# A nanobody against the methylase UbiE

Our target is UbiE from Crossiella, a C-methylase of ubiquinone and menaquinone biosynthesis, though the sequence may cover just one domain of it.

Target sequence: MSSPTRQRLDSWLLGLDVKRYYSEMADRIAGLPDGPILEIPAGNGPLFKQAAGYRDRGPWIFADLSWHLLKQLAAKVEAVGAKRHLIIRADACALPIVDGTMAGAVSMFGIHCFHDKSAVFGELRRVVSEEGQIAVSTLTTDGHKLSQYYHQMSQKDGTFAPDNSWAEISTAARGQGLELHGTTGLGSARVFTARPKIHS

The site is mostly helical. It includes the target's stretch from Leu9 to Leu14, another from Leu146 to Asp157, and loop residues such as Arg6, Arg8, Phe109 and Phe160.

Starting nanobody: QVQLVESGGGLVQAGDSLRLSCAASGRLLSNYILGWFRQAPGKERERVASIFWSGDSTDYADSVKGRFTISRDNAKRTLYLQMNTLKPEDTAVYYCAAERLFFEEYWGQGTQVTVSS

Backbone model:
């Protein structure tokens, strides 16, 4: 898309270059192995139209606990003509997906909303194959004072879970047998690829 | 779910003041960021000012700093833009917007502000 860059109201708060973030995530999604890909939480797909590569990947499973958000996602998926997808209402801590059946997984700006991060990473590790990859982005508390204030406000209203430092998030992922690769800091956000740890 | 309706636009002379209002309905969470954008004919839409729905942090485009003030009244569910010392280059359609980072965004219909020299 060659349209002019749209300014966002919130980018100044997070020290986040939104275009860079989209590019970093799109690159990691494009690098996932061929085969079924899980996105959790899928939310209402706020970036789906902007990441046209979603259409060229799949089949997709889009999962979220909120049916309301999934209805909005379904409309967006249909509008872009994606034909190979499944939308499910699911708890990220107990996915109705068989071990090792996903070629990859995507979690975009979702980890900071889960109270039991170890359980979520455990499920992501469980459902991806041994050669699978997981593309992850999350907000953390490791940003400037203004972004920390934004994070605290979001925790107070229940939108964000507690325990969102990068140290806490990365420790939860590694504790579930994941190796982290290509971690990039974008203001208060972190973008990375996780892979099943090779047992040696 | 969130609806935004702007009002208060009009035709004024350079140097005048004008106050825009934006009535919000629906549920606004504390991490919504509200603000004003404007778009002049043939130009890109640009951010004018931002404010937290439930906080006091604000930010302004350089072109309006010191002249424009964003504020809110949570009890009335209304966002304001006080525009002082208006210049012809402030002529634009002004839009109220609400954003929640990477989830959703809502826009009003826009209100025309025209500043004659």
């Amino acid at each position: 898309m060659s349209s002019p860059t749209r300014q966002r109201l919130d980018s100044w708060l997070l020290g986040l270059d939104v275009k860079r973030y989209y590019s970093e995530m799109a690159d990691r999604i494009a690098g996932l192995p061929d085969g079924p890909i899980l996105e959790i939480p899928a939310g209402n797909g706020p970036l789906f139209k902007q990441a046209a590569g979603y259409r060229d990947r799949g089949p997709w499973i889009f999962a979220d606990l909120s049916w309301h958000l999934l209805k909005q996602l379904a409309a967006k998926v249909e509008a872009v003509g994606a034909k190979r997808h499944l939308i499910i209402r699911a708890d990220a801590c107990a996915l109705p997906i068989v071990d090792g059946t996903m070629a990859g997984a995507v979690s975009m700006f979702g980890i900071h909303c889960f109270h039991d991060k170890s359980a979520v990473f455990g499920e992501l590790r469980r459902v991806v194959s041994e050669e699978g990859q997981i593309a992850v982005s999350t907000l953390t508390t490791d940003g400037h004072k203004l972004s920390q204030y934004y994070h605290q406000m979001s925790q107070k209203d229940g939108t964000f879970a507690p325990d969102n430092s990068w140290a806490e998030i990365s420790t939860a992922a590694r504790g579930q047998g994941l190796e982290l690769h290509g971690t990039t800091g974008l203001g208060s956000a972190r973008v990375f690829t996780a892979r099943p740890k090779i047992h040696s | 779910q969130v609806q935004l309706v702007e009002s208060g636009g009009g035709l004024v002379q350079a140097g005048d003041s004008l106050r825009l209002s934006c009535a919000a309905s629906g549920r606004l969470l504390s991490n919504y960021i509200l603000g004003w954008f404007r778009q002049a004919p043939g130009k890109e839409r640009e951010r004018v000012a931002s404010i937290f729905w439930s906080g006091d942090s604000t930010d302004y485009a350089d072109s309006v700093k010191g002249r424009f003030t964003i504020s809110r009244d949570n009890a009335k569910r209304t966002l304001y833009l006080q525009m002082n010392t208006l210049k012809p280059e402030d002529t634009a359609v002004y839009y109220c917007a609400a954003e929640r980072l990477f989830f959703e965004e809502y826009w009003g219909q826009g209100t025309q502000v025209t500043v004659s020299s």

Numbering runs sequentially along each chain, without an antibody scheme. Every structure and binding outcome here is predicted, and none has been measured. At each step a script makes substitutions in the best design so far, the incumbent, and we compare the two.

## CDR1, CDR2 and the target's helices

Step 1 combines S30F and N31S in CDR1 with E105D in CDR3, and it is predicted to improve binding. The starting design has no reliable placement on the target, whereas this one does. The binder's Phe30 rests against the target's Lys156 and Asp157. Ser31 sits on the target's Met153 and Ser154 and hydrogen-bonds to Asp157 through both backbone and side chain. The binder's Asp105 only grazes the target's Arg8. We cannot divide the credit, and all three substitutions enter the new incumbent.

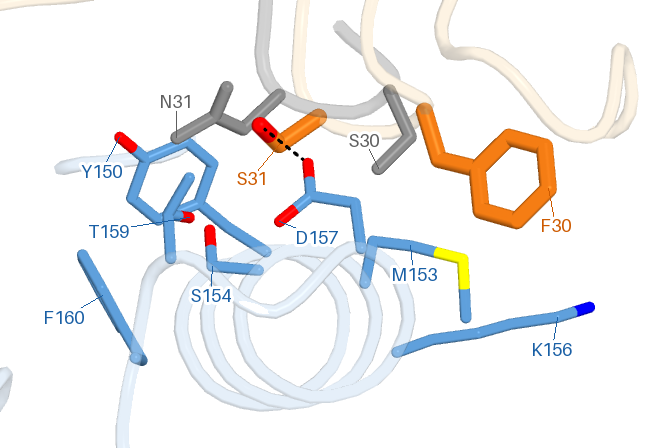
N31S and S30F near the target's Met153, Ser154, Lys156 and Asp157, with old side chains in gray, new ones in orange and target residues in blue. Each close-up shows one of several predicted models, with close polar atoms joined by dashes; the text counts only contacts that most of the models share.

In step 2, S50D and I51M together are computed to be strongly unfavorable. The binder's Ser50 hydrogen-bonds to the backbone of the target's Leu9 and lies against Leu9 and Trp12, while Ile51 makes no consistent contact. The variant can no longer be placed with confidence. Burying a carboxylate among nonpolar groups is a plausible cause, though the methionine could also disturb the binder itself. We keep the incumbent.

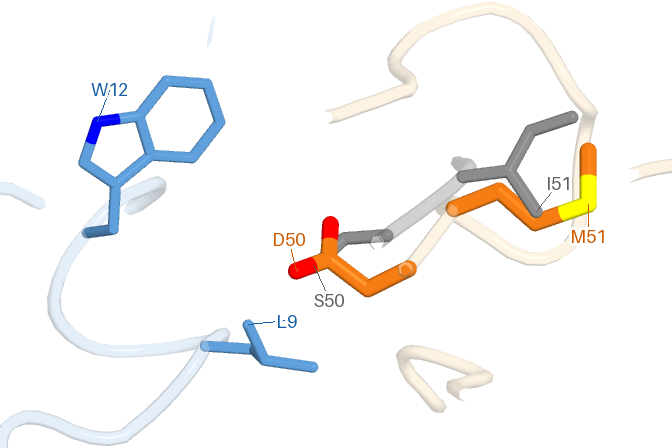
S50D and I51M, shown with the target's Leu9 and Trp12.

Step 3, I33L in CDR1, makes no appreciable difference in silico. Leucine touches the same target residues as isoleucine, namely Leu9, Asp10 and Leu13, although the binder's Phe52 loses contact with the target's Tyr150. Either aliphatic shape seems to fit here, and Ile33 stays.

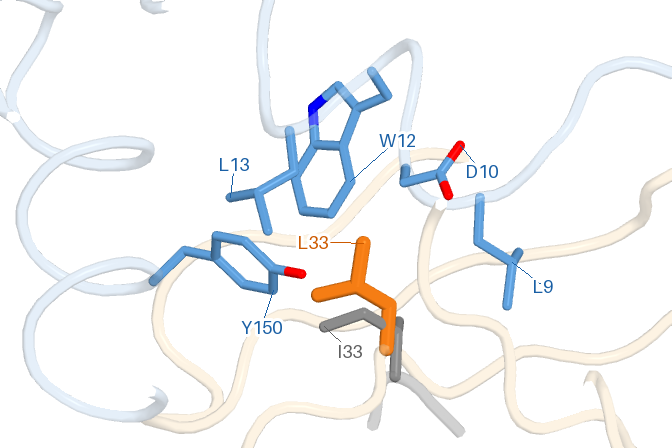
I33L beside the target's Leu9, Asp10 and Leu13.

S57H, at step 4, is also computed to be neutral. Serine at this CDR2 position only brushes the target's Trp12, Leu13 and Leu146, and histidine settles against Leu146. Elsewhere the binder's Glu44 gains a salt bridge to the target's Arg6, but some packing on Leu9 and Leu13 disappears. Gains and losses may simply cancel, and the histidine is not kept.

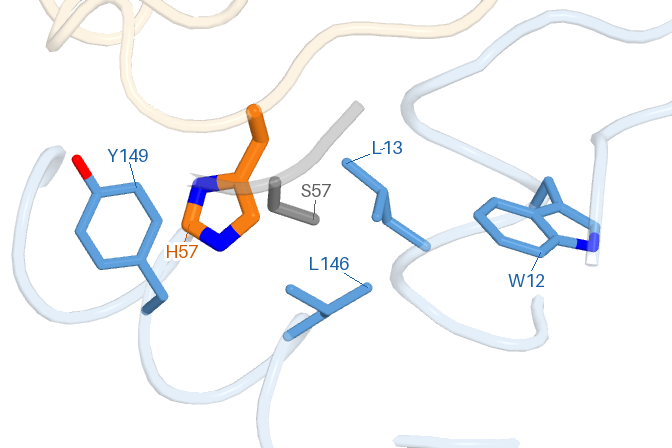
S57H among the target's Trp12, Leu13, Leu146 and Tyr149.

## CDR1 beside Asp157

Step 5 pairs R27H with S31Y and underperforms in silico. The binder's Arg27 has no stable contact at this stage, while Ser31 is hydrogen-bonded to the target's Asp157. With both replaced, the model finds no dependable pose. A tyrosine ring may not fit where serine does, but the pair does not isolate that effect, and both are dropped.

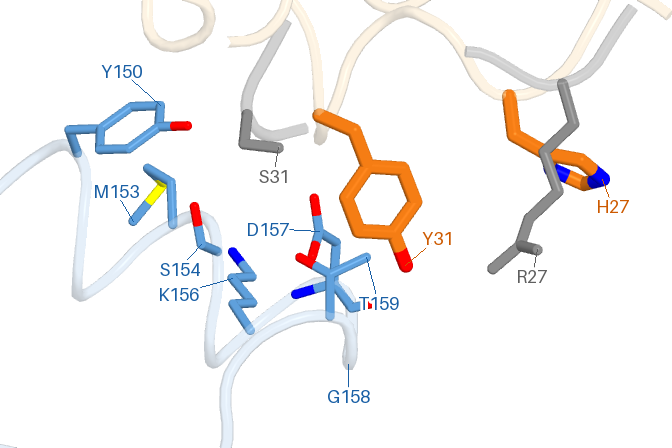
S31Y and R27H, with the variant laid onto the earlier design's pose near the target's Met153, Ser154 and Asp157.

L29F, alone in step 6, is predicted to impair binding severely. The binder's Leu29 leans on the target's Asp157, and with phenylalanine the complex becomes uncertain altogether. Perhaps the rigid ring disturbs the shape of CDR1, though one lost contact hardly explains so large an effect. Leucine remains.

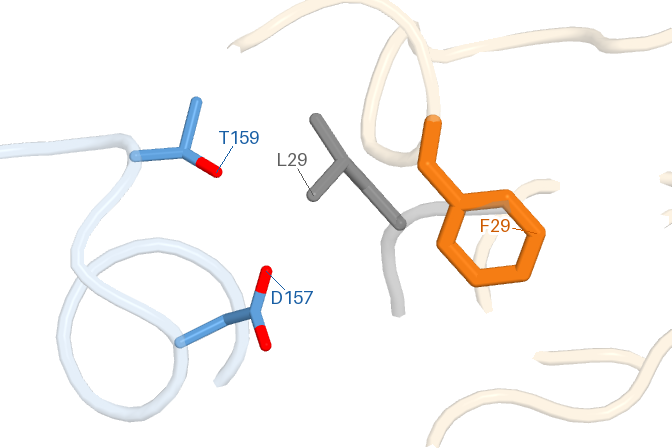
L29F next to the target's Asp157 and Thr159.

Step 7 is the reversion F30S, and predicted binding is essentially unchanged. The binder gives up its ring's packing on the target's Lys156 and Asp157, and serine just skims Met153 and Asp157. Other contacts reshuffle, with the binder's Trp53 replacing Phe52 on the target's Tyr149. So the ring is dispensable in this background, which suggests that the other substitutions mattered more in step 1. The incumbent retains Phe30.

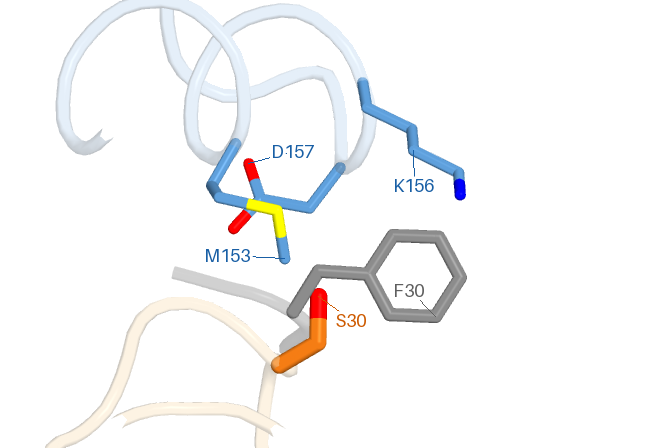
F30S beside the target's Met153, Lys156 and Asp157.

## CDR2 around Leu146 and Tyr149

At step 8, S57I outperforms the incumbent in silico. Where the binder's serine made glancing contact, isoleucine packs against the target's Trp12, Leu146 and Tyr149. A branched hydrocarbon probably suits this nonpolar patch better than either serine or the more polar histidine. The pose shifts too: the binder's Phe52 reaches the target's Leu146 and the Phe30 backbone bonds to Asp157, while some contact with Leu9 and Asp10 is lost. Ile57 is carried forward.

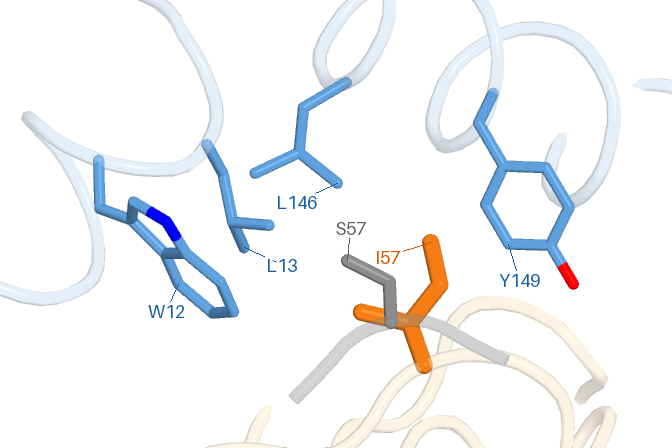
S57I with the target's Trp12, Leu13, Leu146 and Tyr149.

Step 9, G55A, is computed to be favorable. Glycine makes no lasting contact, whereas alanine lays its methyl group on the target's Tyr149. The binder also gains backbone hydrogen bonds from Ser54 to the target's Tyr149 and from Tyr60 to Arg8. Alanine is less flexible than glycine, so it may steady the loop as well as fill space. This variant becomes the incumbent.

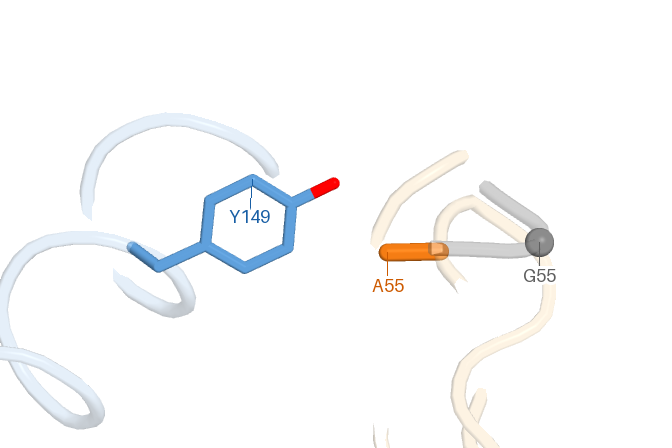
G55A beside the target's Tyr149.

## CDR3 and the far end of CDR2

The combination in step 10, T58S, D59G and F102N, is predicted to impair binding. Position 58 of the binder is marginal with either residue. Glycine at 59 gives up a salt bridge to the target's Arg8 and packing on Trp12. In CDR3, Phe102 lies against the target's Phe109 and Leu139; asparagine keeps Phe109 and bonds to its backbone, but loses Leu139. The pose moves, and either the missing charge or the missing ring could be responsible. None of the three is kept.

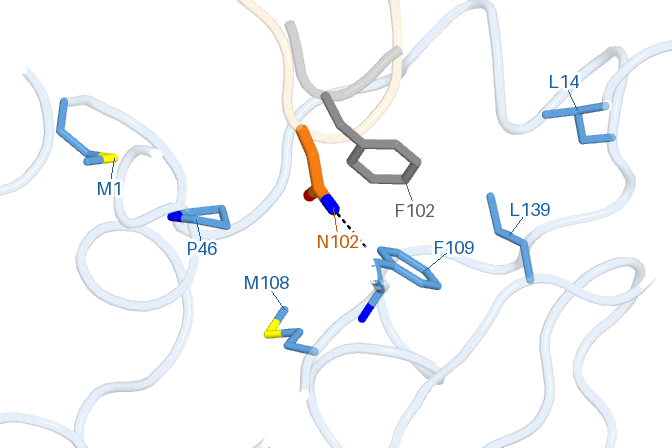
F102N near the target's Phe109 and Leu139.

Step 11 brings T58V and R100K, and the pair is predicted to improve binding. The binder's Arg100 hydrogen-bonds to the target's Thr159. In a shifted pose, lysine instead bonds to Tyr150 and Ser154 and packs against Thr159 and Phe160, plausibly using both its amine and its hydrocarbon stem. Meanwhile, the binder's Val58 loses threonine's faint touch on the target's Trp12. The contacts point toward the lysine, but neither substitution is tested alone. Both join the incumbent.

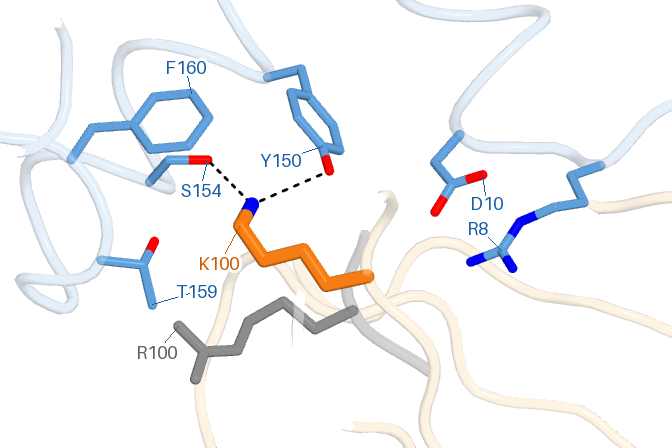
R100K among the target's Tyr150, Ser154, Thr159 and Phe160.

## The surfaces around Met153 and Asp10

Step 12 restores three starting residues through F30S, S31N and V58T, and it underperforms by a wide margin in silico. The binder's Ser30 loses the packing and backbone bond that Phe30 makes with the target's Asp157. Asn31 still hydrogen-bonds to Asp157 and adds a bond to Ser154, but lacks serine's backbone bond to Asp157 and its bond to Thr159. Thr58 only grazes the target's Trp12, and the pose shifts. Since F30S was neutral earlier, position 31 is a reasonable suspect, though the background has changed. The incumbent stands.

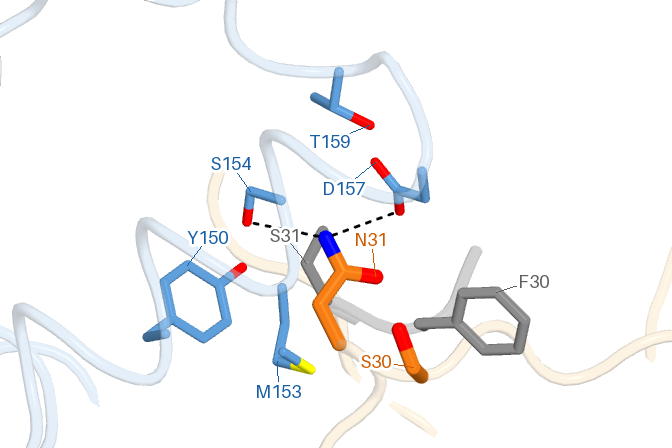
S31N and F30S near the target's Met153, Ser154, Asp157 and Thr159.

In step 13, S31T with L101I is computed to be unfavorable. The binder's Thr31 preserves the bonds to the target's Asp157 but loses the one to Thr159. Ile101 keeps leucine's backbone bond to the target's Asp10, yet moves from Arg8 and Val18 onto Asp10, Ser11 and Phe109. The binder's Phe52 and Ser54 also leave the target's Met153. Both new residues branch close to the backbone, which may make for an awkward fit, and we discard them.

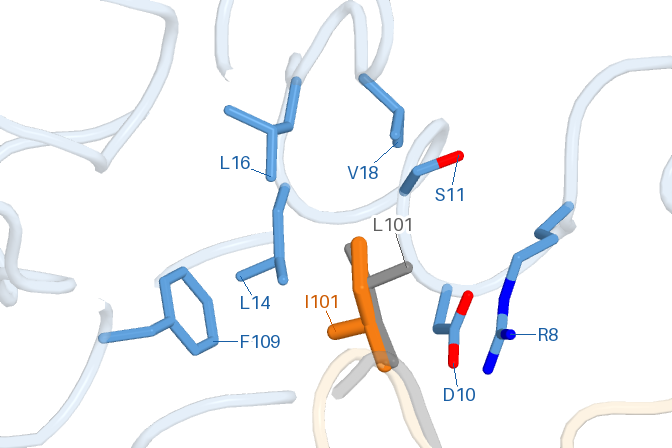
L101I with the target's Arg8, Asp10, Ser11, Val18 and Phe109.

L29K, I33L and L101I make up step 14, which underperforms in silico. The binder's Lys29 keeps contact with the target's Asp157 and adds Thr159, without forming a salt bridge. Leu33 stays on the target's Leu9 and trades Asp10 for Trp12. As the pose shifts, Ile101 loses the backbone bond to Asp10 and again leaves Arg8 and Val18. Its presence in two weaker designs is suggestive but does not establish the cause. The incumbent is unchanged.

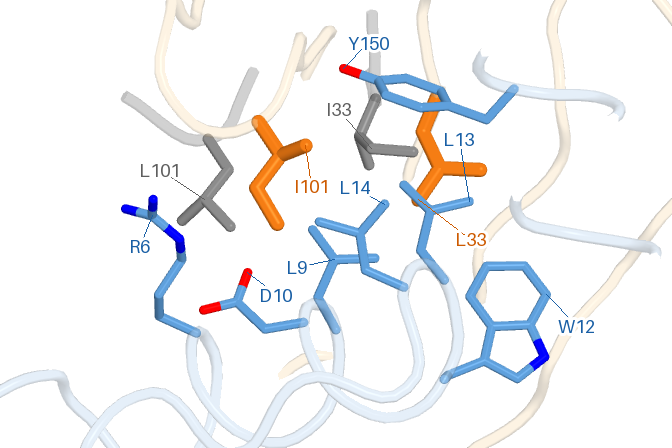
L101I and I33L near the target's Leu9, Asp10, Trp12, Leu14 and Tyr150.

Step 15, S54L, is predicted to impair binding sharply. The binder's Ser54 touches the target's Met153 and makes a backbone hydrogen bond to Tyr149. Leucine packs on both, but that bond vanishes, the pose shifts, and the binder's Leu29 comes off the target's Asp157. The extra bulk probably displaces CDR2, even though the neighbors are hydrophobic. Serine is retained.

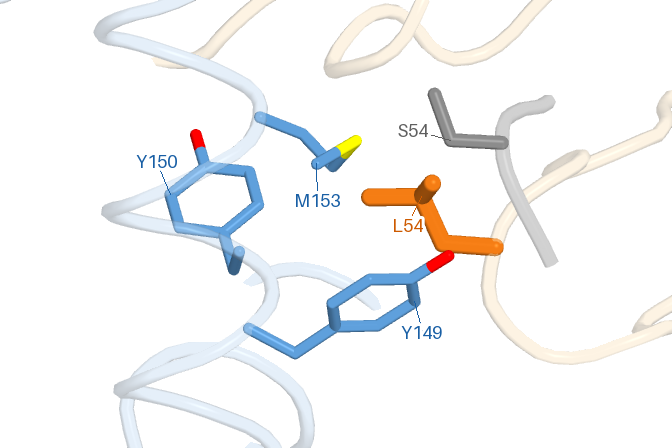
S54L beside the target's Tyr149, Tyr150 and Met153.

With S31R, step 16 is computed to be highly unfavorable. You might expect arginine to pair with the target's Asp157, but serine's hydrogen bonds to Asp157 and Thr159 give way to a complex the model cannot place reliably. The likely problem is space, which fits the poorer designs carrying tyrosine, asparagine or threonine here. Ser31 stays.

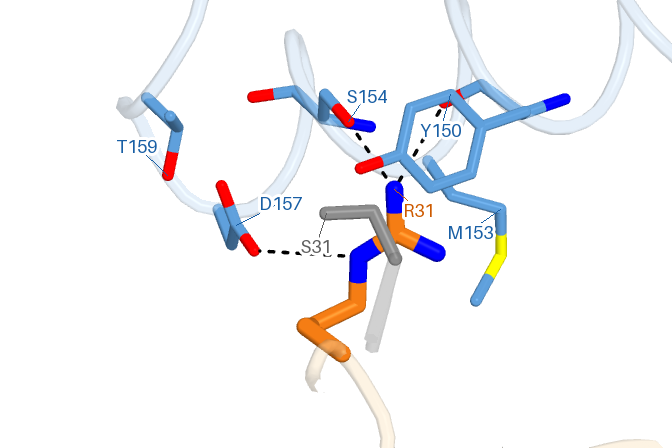
S31R near the target's Met153, Ser154, Asp157 and Thr159.

## What this target wants

The overall best design comes from step 11 and carries S30F, N31S, G55A, S57I, T58V, R100K and E105D. It has a confident modelled interface and far outperforms the start in silico.

Final nanobody: QVQLVESGGGLVQAGDSLRLSCAASGRLLFSYILGWFRQAPGKERERVASIFWSADIVDYADSVKGRFTISRDNAKRTLYLQMNTLKPEDTAVYYCAAEKLFFEDYWGQGTQVTVSS

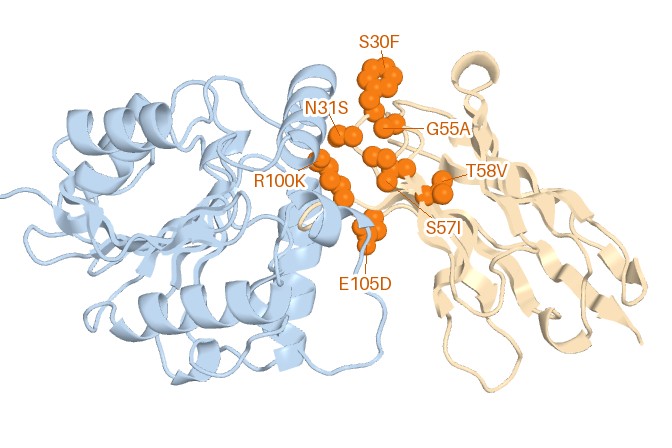
The whole final complex, with the target in pale blue, the binder in pale orange and side chains that differ from the start as orange spheres.

In CDR1, the predictions favor a small hydrogen-bonding serine at binder position 31, facing the target's Asp157 and Thr159, with leucine at 29. Positions 30 and 33 appear more tolerant.

In CDR2, they favor a close fit around the target's Tyr149: serine at 54, alanine at 55, and an aliphatic isoleucine at 57 against Leu146. The binder's Phe52, never varied, spans the target's Leu13, Tyr149, Tyr150 and Met153.

In CDR3, the evidence comes from combined substitutions. It leans toward lysine at 100 for the target's Tyr150 and Ser154, leucine at 101 for Arg8 and Val18, and phenylalanine at 102 for Tyr21, Tyr22 and Phe109. Acidic binder residues also meet the target's arginines in the final model, with Asp59 and Asp62 at Arg6 and Glu99 at Arg8.

Above all, the predictions argue against added bulk at binder positions 29, 31 and 54. More tentatively, they discourage a charge at 50, isoleucine at 101, and removing the acid at 59 together with the ring at 102.